Substitutions in an antibody Fv against a DUF3892 protein

The target was a DUF3892 domain-containing protein from Enterobacteriaceae, or possibly one domain of it: MSTYYVYAVHYDSTHSHIEQLKVAQNGCSFIYWSRQEVVNRIYRRTDEFITAVATGNGNYERGALVIIDPVDGIYYLKTVADWTTRDNLGSLPEY

The starting antibody Fv had these chains: VH: EVQLQQSGPELVKPGASVKMSCKASGYTFTDYYIHWVKQKPGQGLEWIGYIDPEDGSTKYNEKFKGKATLTSDKSSSTAYMELSSLTSEDSAVYYCARGSLFEYWGQGTLVTVSA VL: DIVMTQSPATLSVTPGDRVSLSCRASQSVDLYLHWYRQKSHESPRLLIKYAMLLHSGIPSRFSGSGSGSDFTLSINSVEPEDVGVYYCQNDDPDLATFGSGTKLEIK

A model of the two together, with the target as the first chain:
């Protein structure tokens, strides 16, 4: 199982759903994955995703585990601390 | 609404086989694993395995390899489990469940193996 | 293989009591630990996800805590409808494992 850090997210035009995530393994180039690709990787437990919290000066620290949360038969992307009925990865930068 | 409807109770003899069904509705059948869980009367839950309805791939608890066979049919949105070479140890309720969190469960199929 | 050990095996309580149910994993399962309740003659029902997240429709008197190998489910004021068997579960895709169960009953 590989660990990816989530640096930023891209929401749809209504800001209701994440469409794409900016991710990287530690020390690697950024990859831009669709929401569904990330959901599938979490669901299959092939990878884990952790938010990257900016500490300033271009540095980051480990944030929260990204999970899939079933609501009315649909998986949403959340962190463990989130309690919403839609995608919410905290205060990650948006692009 | 997501539902998993399981087949009715089975009374079977030792040495026989039984095949039970789990019909899914309310979602896209091929998007989610179907897990199977055993519960002997008055006892705890024991994971049997899962099937991926998309490609038919399976994963089994080692304890149930050779005992349980998992299949599915995309056209009917139905998962199946067959139990072979039945003994009294196989008398149990068998559940199907959907998803990584077992967020939806069937009502269970009672199997009674009686000499 | 991961062994999930629950204690106590049986807990007899009075309605209104505050209770805690323990689940211990033989090795770290991180936050991949979920709790279910099974009432008599019913299918299990998901209560708590990822050690601490309350599933939709579950009363707020239920809560979960812990990470790694030691986990707790708490009910801050037990109601008669809470009787049943509580299972913790690790959702490893290679081998899902249920705990031994804690039976909660009313005195």

The site combined helical Tyr43 and Arg44, loop residues including Arg45 and Val80, and strand residues including Leu65, Ile67 through Pro70, and Tyr75. Binder residues here carry VH or VL and are numbered sequentially along each chain; all others belong to the target. Every structure and binding effect described was inferred by computation, never observed in an experiment. Each variant was built on, and compared with, the incumbent, the best design up to that point.

Changing VL tyrosine 50 to isoleucine, in CDR-L2, was predicted to be severely damaging. The tyrosine had rested on Ile67 and hydrogen-bonded to the backbone of Ile68. Isoleucine lacks both its reach and its hydroxyl, though the variant gave no reliable complex in which to check that explanation.

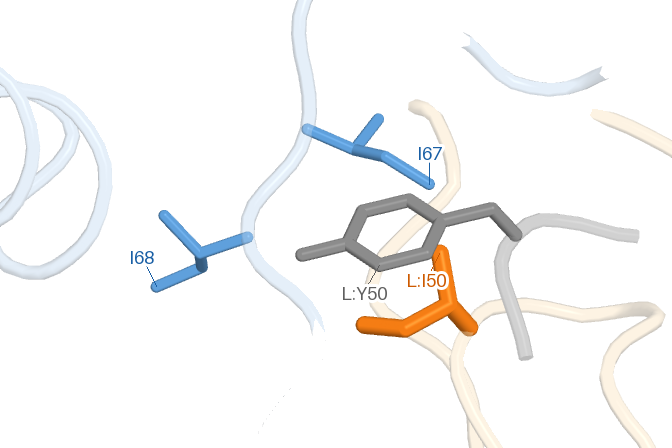
VL tyrosine 50 to isoleucine near Ile67 and Ile68, with the old side chain gray, the new one orange and target residues blue. Here and below, any dashes link polar atoms that lie close in one sampled model; some don't hold up in repeat predictions, and the text doesn't count them.

VH serine 100 to arginine, in CDR-H3, together with VL methionine 52 to glutamine, brought a large predicted gain and became the incumbent. VH Arg100 kept the serine's packing on Tyr43 and its backbone hydrogen bond to Tyr75, and also reached Ile68. VL Gln52 lay against Val80, as methionine had, and VL Lys49 gained a hydrogen bond to the Pro70 backbone. Arginine's long side chain may have repaid the cost of approaching the like-charged Arg45, but neither substitution was tested alone.

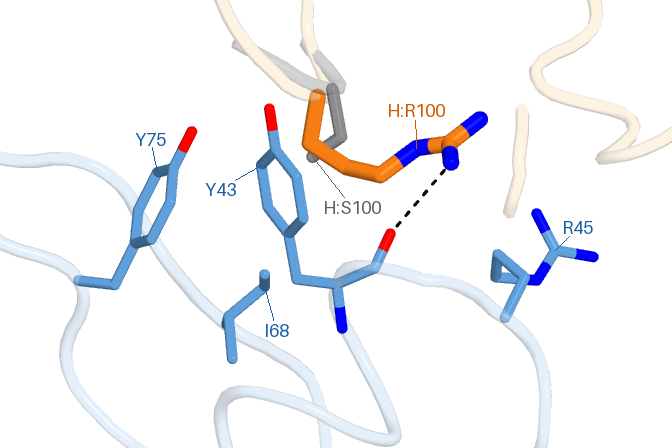
VH serine 100 to arginine, with Tyr43, Arg45, Ile68 and Tyr75.

VL tyrosine 50 to leucine was expected to reduce affinity sharply. The packing on Ile67 and Ile68 and the hydrogen bond to the Ile68 backbone gave way to an unresolved binding mode. Two aliphatic replacements had now fared alike, suggesting that hydrophobicity could not stand in for the ring and its hydroxyl.

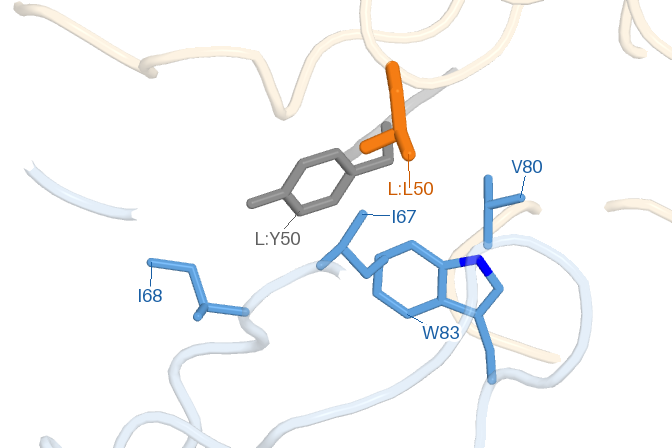
VL tyrosine 50 to leucine, with Ile67, Ile68, Val80 and Trp83.

A large predicted loss followed from VH glutamate 103 to glycine, in CDR-H3. The glutamate had touched Pro70 and hydrogen-bonded to Tyr75, while the variant could not be placed with confidence. Glycine removes side chain and charge together, and might also have loosened the loop.

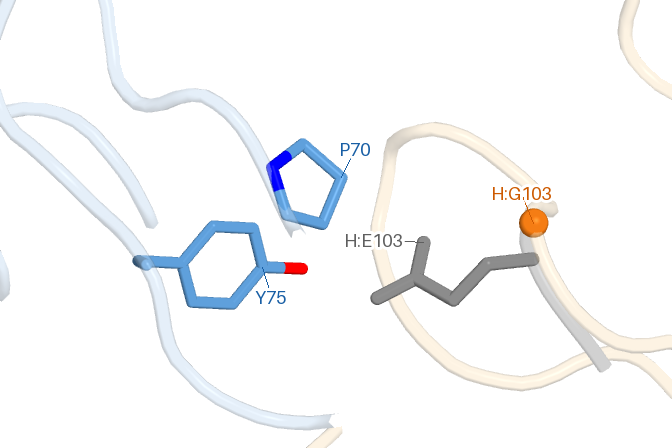
VH glutamate 103 to glycine, with Pro70 and Tyr75.

VH tyrosine 32 to leucine, in CDR-H1, combined with VH glycine 99 to lysine, was predicted to be very damaging. The tyrosine had packed on Tyr75 and bonded to the Gly73 backbone, while the glycine only grazed Tyr43 and Tyr75. Lost hydrogen bonding or crowding by lysine could have been responsible, but no dependable structure emerged.

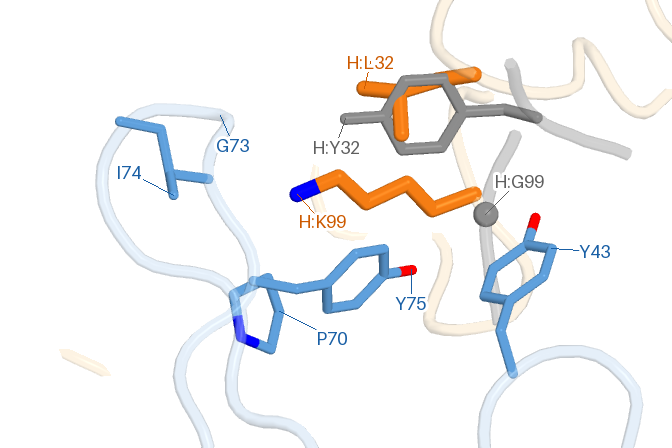
VH glycine 99 to lysine and VH tyrosine 32 to leucine, with Tyr43, Pro70, Gly73, Ile74 and Tyr75.

Pairing VH tyrosine 32 to phenylalanine with VH tyrosine 33 to glutamine produced a steep predicted loss. VH Phe32 lay on Gly73 and Tyr75 but had no hydroxyl for the bond to Gly73. VH Gln33 preserved the packing and backbone hydrogen bond with Tyr43. Elsewhere, VH Arg100 lost its bond to Tyr75 and VL Lys49 left Pro70, hinting at a wider disturbance that could not be assigned to either substitution.

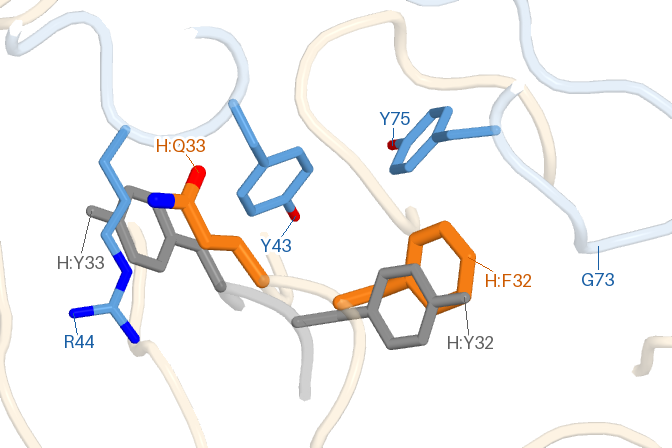
VH tyrosine 32 to phenylalanine and VH tyrosine 33 to glutamine, with Tyr43, Arg44, Gly73 and Tyr75.

VL tyrosine 32 to methionine, in CDR-L1, was expected to reduce affinity. The ring had packed against Arg45 and Leu65, which methionine scarcely reached. A broad aromatic face probably covered those side chains better than a narrow, flexible one.

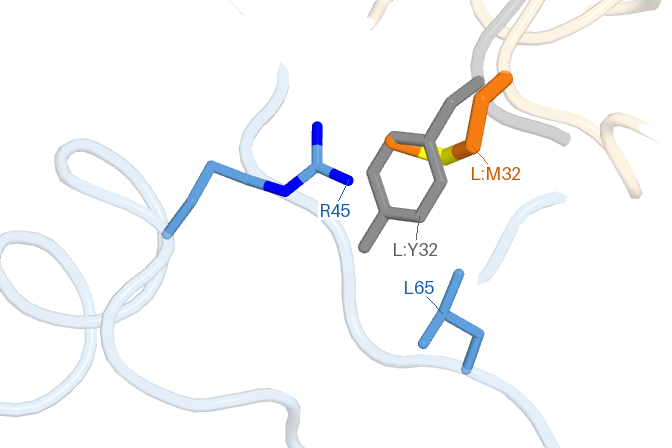
VL tyrosine 32 to methionine, with Arg45 and Leu65.

VL leucine 31 to isoleucine with VL leucine 53 to phenylalanine was a predicted loss. VL residue 31 moved from Val80 to Leu65, and VL Phe53 kept Val80 while adding Trp83. However, VL Gln52 left Val80, and VL Lys49 lost its bond to the Pro70 backbone. The new hydrophobic contacts apparently did not make up for those displaced.

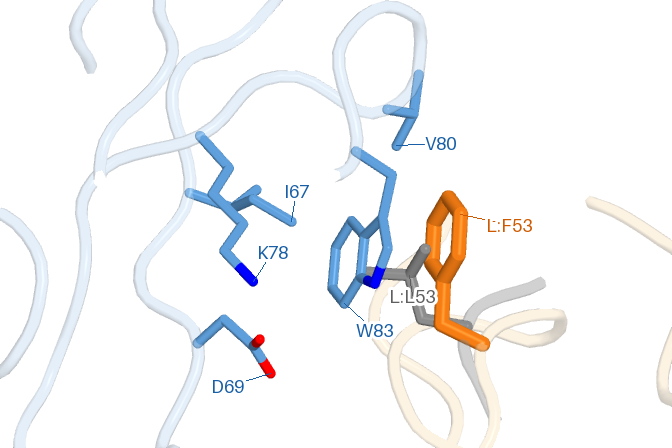
VL leucine 53 to phenylalanine, with Ile67, Asp69, Lys78, Val80 and Trp83.

VH tyrosine 32 to glutamate was predicted to be advantageous, and this variant took over as incumbent. The bond to the Gly73 backbone disappeared, but glutamate hydrogen-bonded to both Tyr43 and Tyr75 and packed against them. VH Arg100 also settled against Tyr75. A carboxylate is a good acceptor for tyrosine hydroxyls, which plausibly explained the gain.

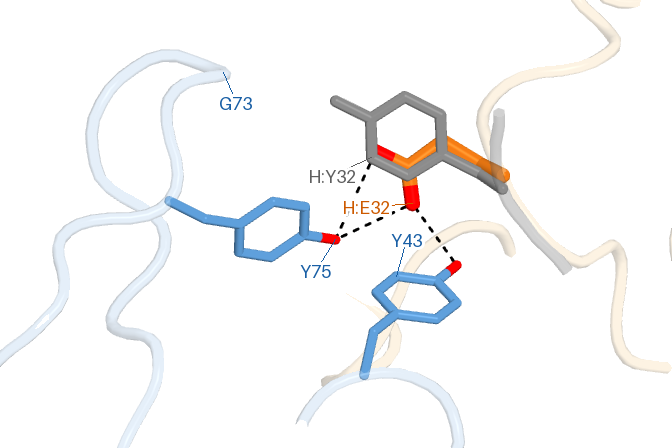
VH tyrosine 32 to glutamate, with Tyr43, Gly73 and Tyr75.

VH glutamate 103 to aspartate was predicted to be tolerated, leaving the incumbent in place. The shorter acid lost the Tyr75 hydrogen bond and only brushed Pro70 and Gly73, while VH Asp52 formed a salt bridge with Arg44. That hydrogen bond therefore seemed dispensable, and the earlier glycine result may have reflected lost charge or loop shape.

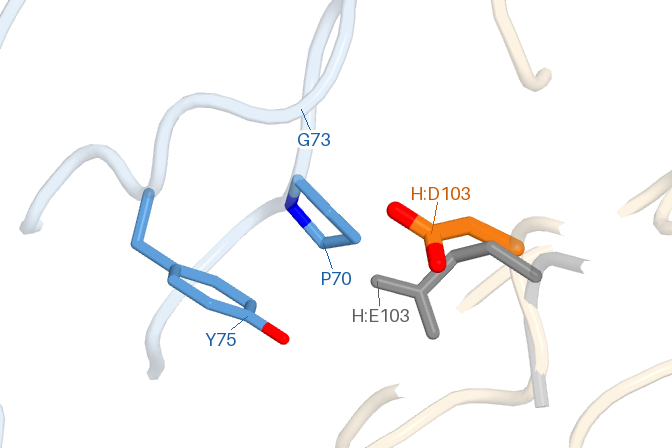
VH glutamate 103 to aspartate, with Pro70, Gly73 and Tyr75.

Predicted affinity was essentially unchanged by VH glutamate 32 to aspartate plus VL proline 93 to glutamate, so neither was retained. Aspartate still hydrogen-bonded to Tyr43 and Tyr75, though it packed only on Tyr75. In CDR-L3, VL Glu93 gave up the proline's contact with Arg45, which VL Asp94 and VH Arg100 now touched. Either acid seemed able to link the target's tyrosines.

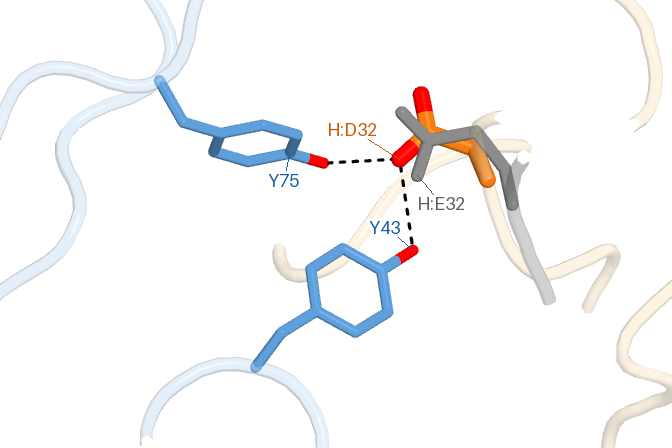
VH glutamate 32 to aspartate, with Tyr43 and Tyr75.

VH arginine 100 to glutamate alongside VL tyrosine 32 to tryptophan was expected to reduce affinity greatly. The arginine had spanned Tyr43, Ile68 and Tyr75 and bonded to the Tyr43 backbone, and the tyrosine had covered Arg45 and Leu65. No credible complex was obtained. Charge reversal might have seemed attractive beside Arg45, but glutamate cannot donate arginine's hydrogen bonds, and tryptophan may have been too bulky.

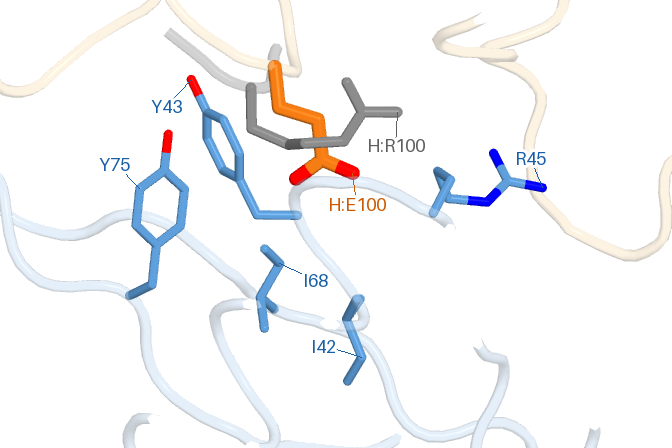
VH arginine 100 to glutamate, with Ile42, Tyr43, Arg45, Ile68 and Tyr75.

VH arginine 100 to leucine with VH leucine 101 to proline gave a heavy predicted loss. VH Leu100 made only glancing contact with Tyr75, although VH Pro101 stayed on Pro70. VH Glu103 abandoned Pro70 and Tyr75 for the Asp72 and Gly73 backbones, bringing its charge near that of Asp72. The loop appeared to have rearranged, perhaps under proline's constraint.

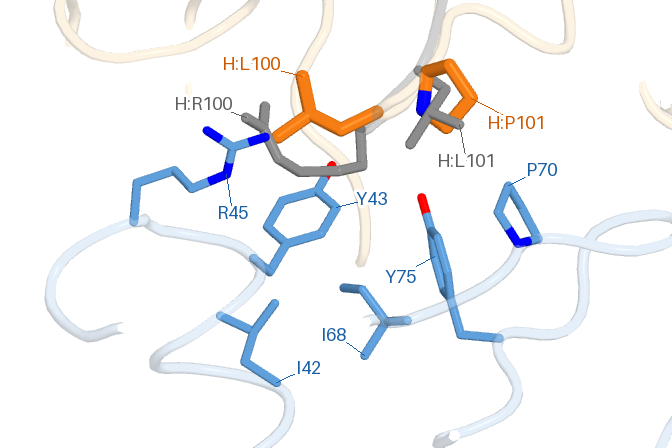
VH arginine 100 to leucine and VH leucine 101 to proline, with Ile42, Tyr43, Arg45, Ile68, Pro70 and Tyr75.

Combining VH glycine 99 to asparagine with VH arginine 100 to leucine was predicted to be damaging. Asparagine gained a hydrogen bond to Tyr43, and here leucine packed on Tyr43, Ile68, Pro70 and Tyr75. Yet the arginine's hydrogen bonds were gone, VH Glu103 lost Pro70 and Tyr75, and VH Glu32 no longer packed on Tyr43. Packing alone seemed a poor replacement for arginine, though asparagine could have shared the responsibility.

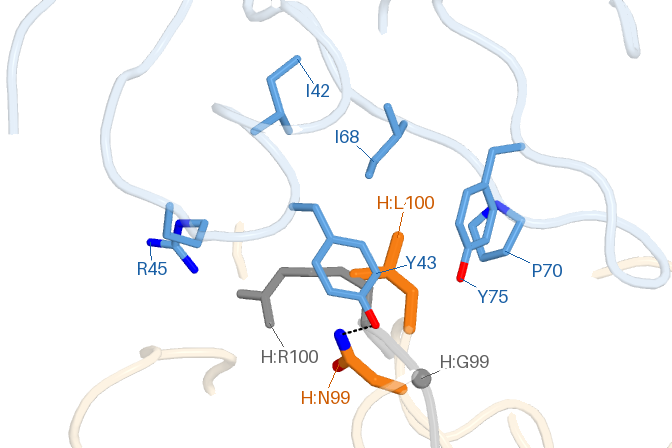
VH arginine 100 to leucine and VH glycine 99 to asparagine, with Ile42, Tyr43, Arg45, Ile68, Pro70 and Tyr75.

VL alanine 51 to proline with VL glutamine 52 to arginine was neutral in the prediction, and the incumbent stood. Neither residue at VL 51 engaged the target steadily. VL Arg52 kept Val80, bonded to its backbone and reached Trp83, but VL Leu53 lost Val80, so the changes may have offset each other.

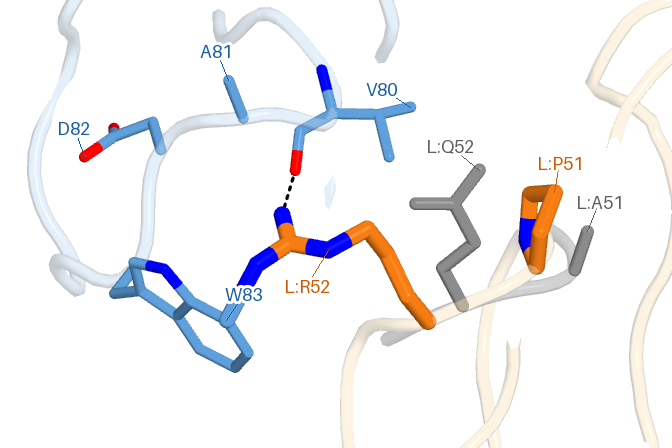
VL glutamine 52 to arginine and VL alanine 51 to proline, with Val80, Ala81, Asp82 and Trp83.

VH glutamate 32 to methionine was expected to reduce affinity. Methionine packed on Tyr43 and Tyr75 just as glutamate had, but hydrogen-bonded to neither. Since the side chains are similar in length, this pointed to the carboxylate as the useful feature.

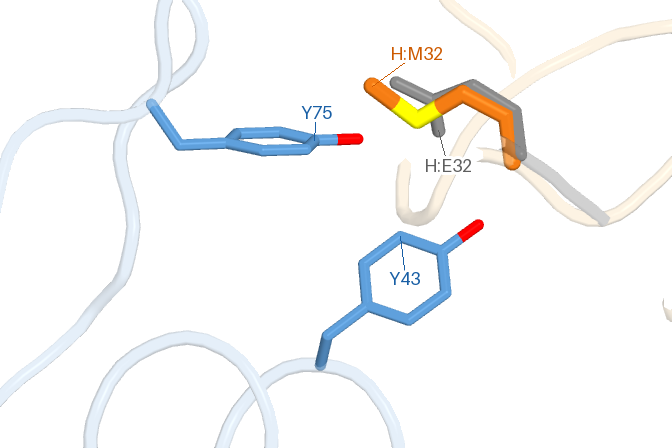
VH glutamate 32 to methionine, with Tyr43 and Tyr75.

The best design overall carried VH serine 100 to arginine, VL methionine 52 to glutamine and VH tyrosine 32 to glutamate. It represented a large predicted gain over the start, with a moderately confident interface.

Its sequences were: VH: EVQLQQSGPELVKPGASVKMSCKASGYTFTDEYIHWVKQKPGQGLEWIGYIDPEDGSTKYNEKFKGKATLTSDKSSSTAYMELSSLTSEDSAVYYCARGRLFEYWGQGTLVTVSA VL: DIVMTQSPATLSVTPGDRVSLSCRASQSVDLYLHWYRQKSHESPRLLIKYAQLLHSGIPSRFSGSGSGSDFTLSINSVEPEDVGVYYCQNDDPDLATFGSGTKLEIK

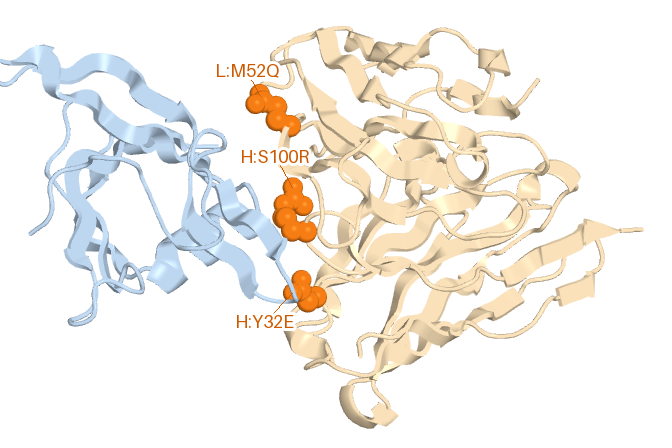
The whole final complex, with the target pale blue, the binder pale orange and side chains that differ from the start as orange spheres.

For this target, the predictions favored an acid at VH 32 to hydrogen-bond with Tyr43 and Tyr75, and arginine at VH 100 to span those rings and Ile68, although that arginine was never assessed in isolation. They favored tyrosine at VL 50, against Ile67 and the Ile68 backbone, and tyrosine at VL 32, over Arg45 and Leu65. Either acid served at VH 103, and VL 52 appeared accommodating. VL Lys49, paired with Asp69, and VL Asp91, bonded to Arg45, supported the interface but were never varied.

The predictions argued against aliphatic replacements for those VL tyrosines, glycine at VH 103 and nonpolar side chains at VH 32. With less certainty, since these came only in pairs, they also disfavored enlarging VH Gly99 or replacing VH Arg100 with leucine or glutamate. Extra hydrophobic contact did not bring a predicted gain where existing hydrogen bonds were lost.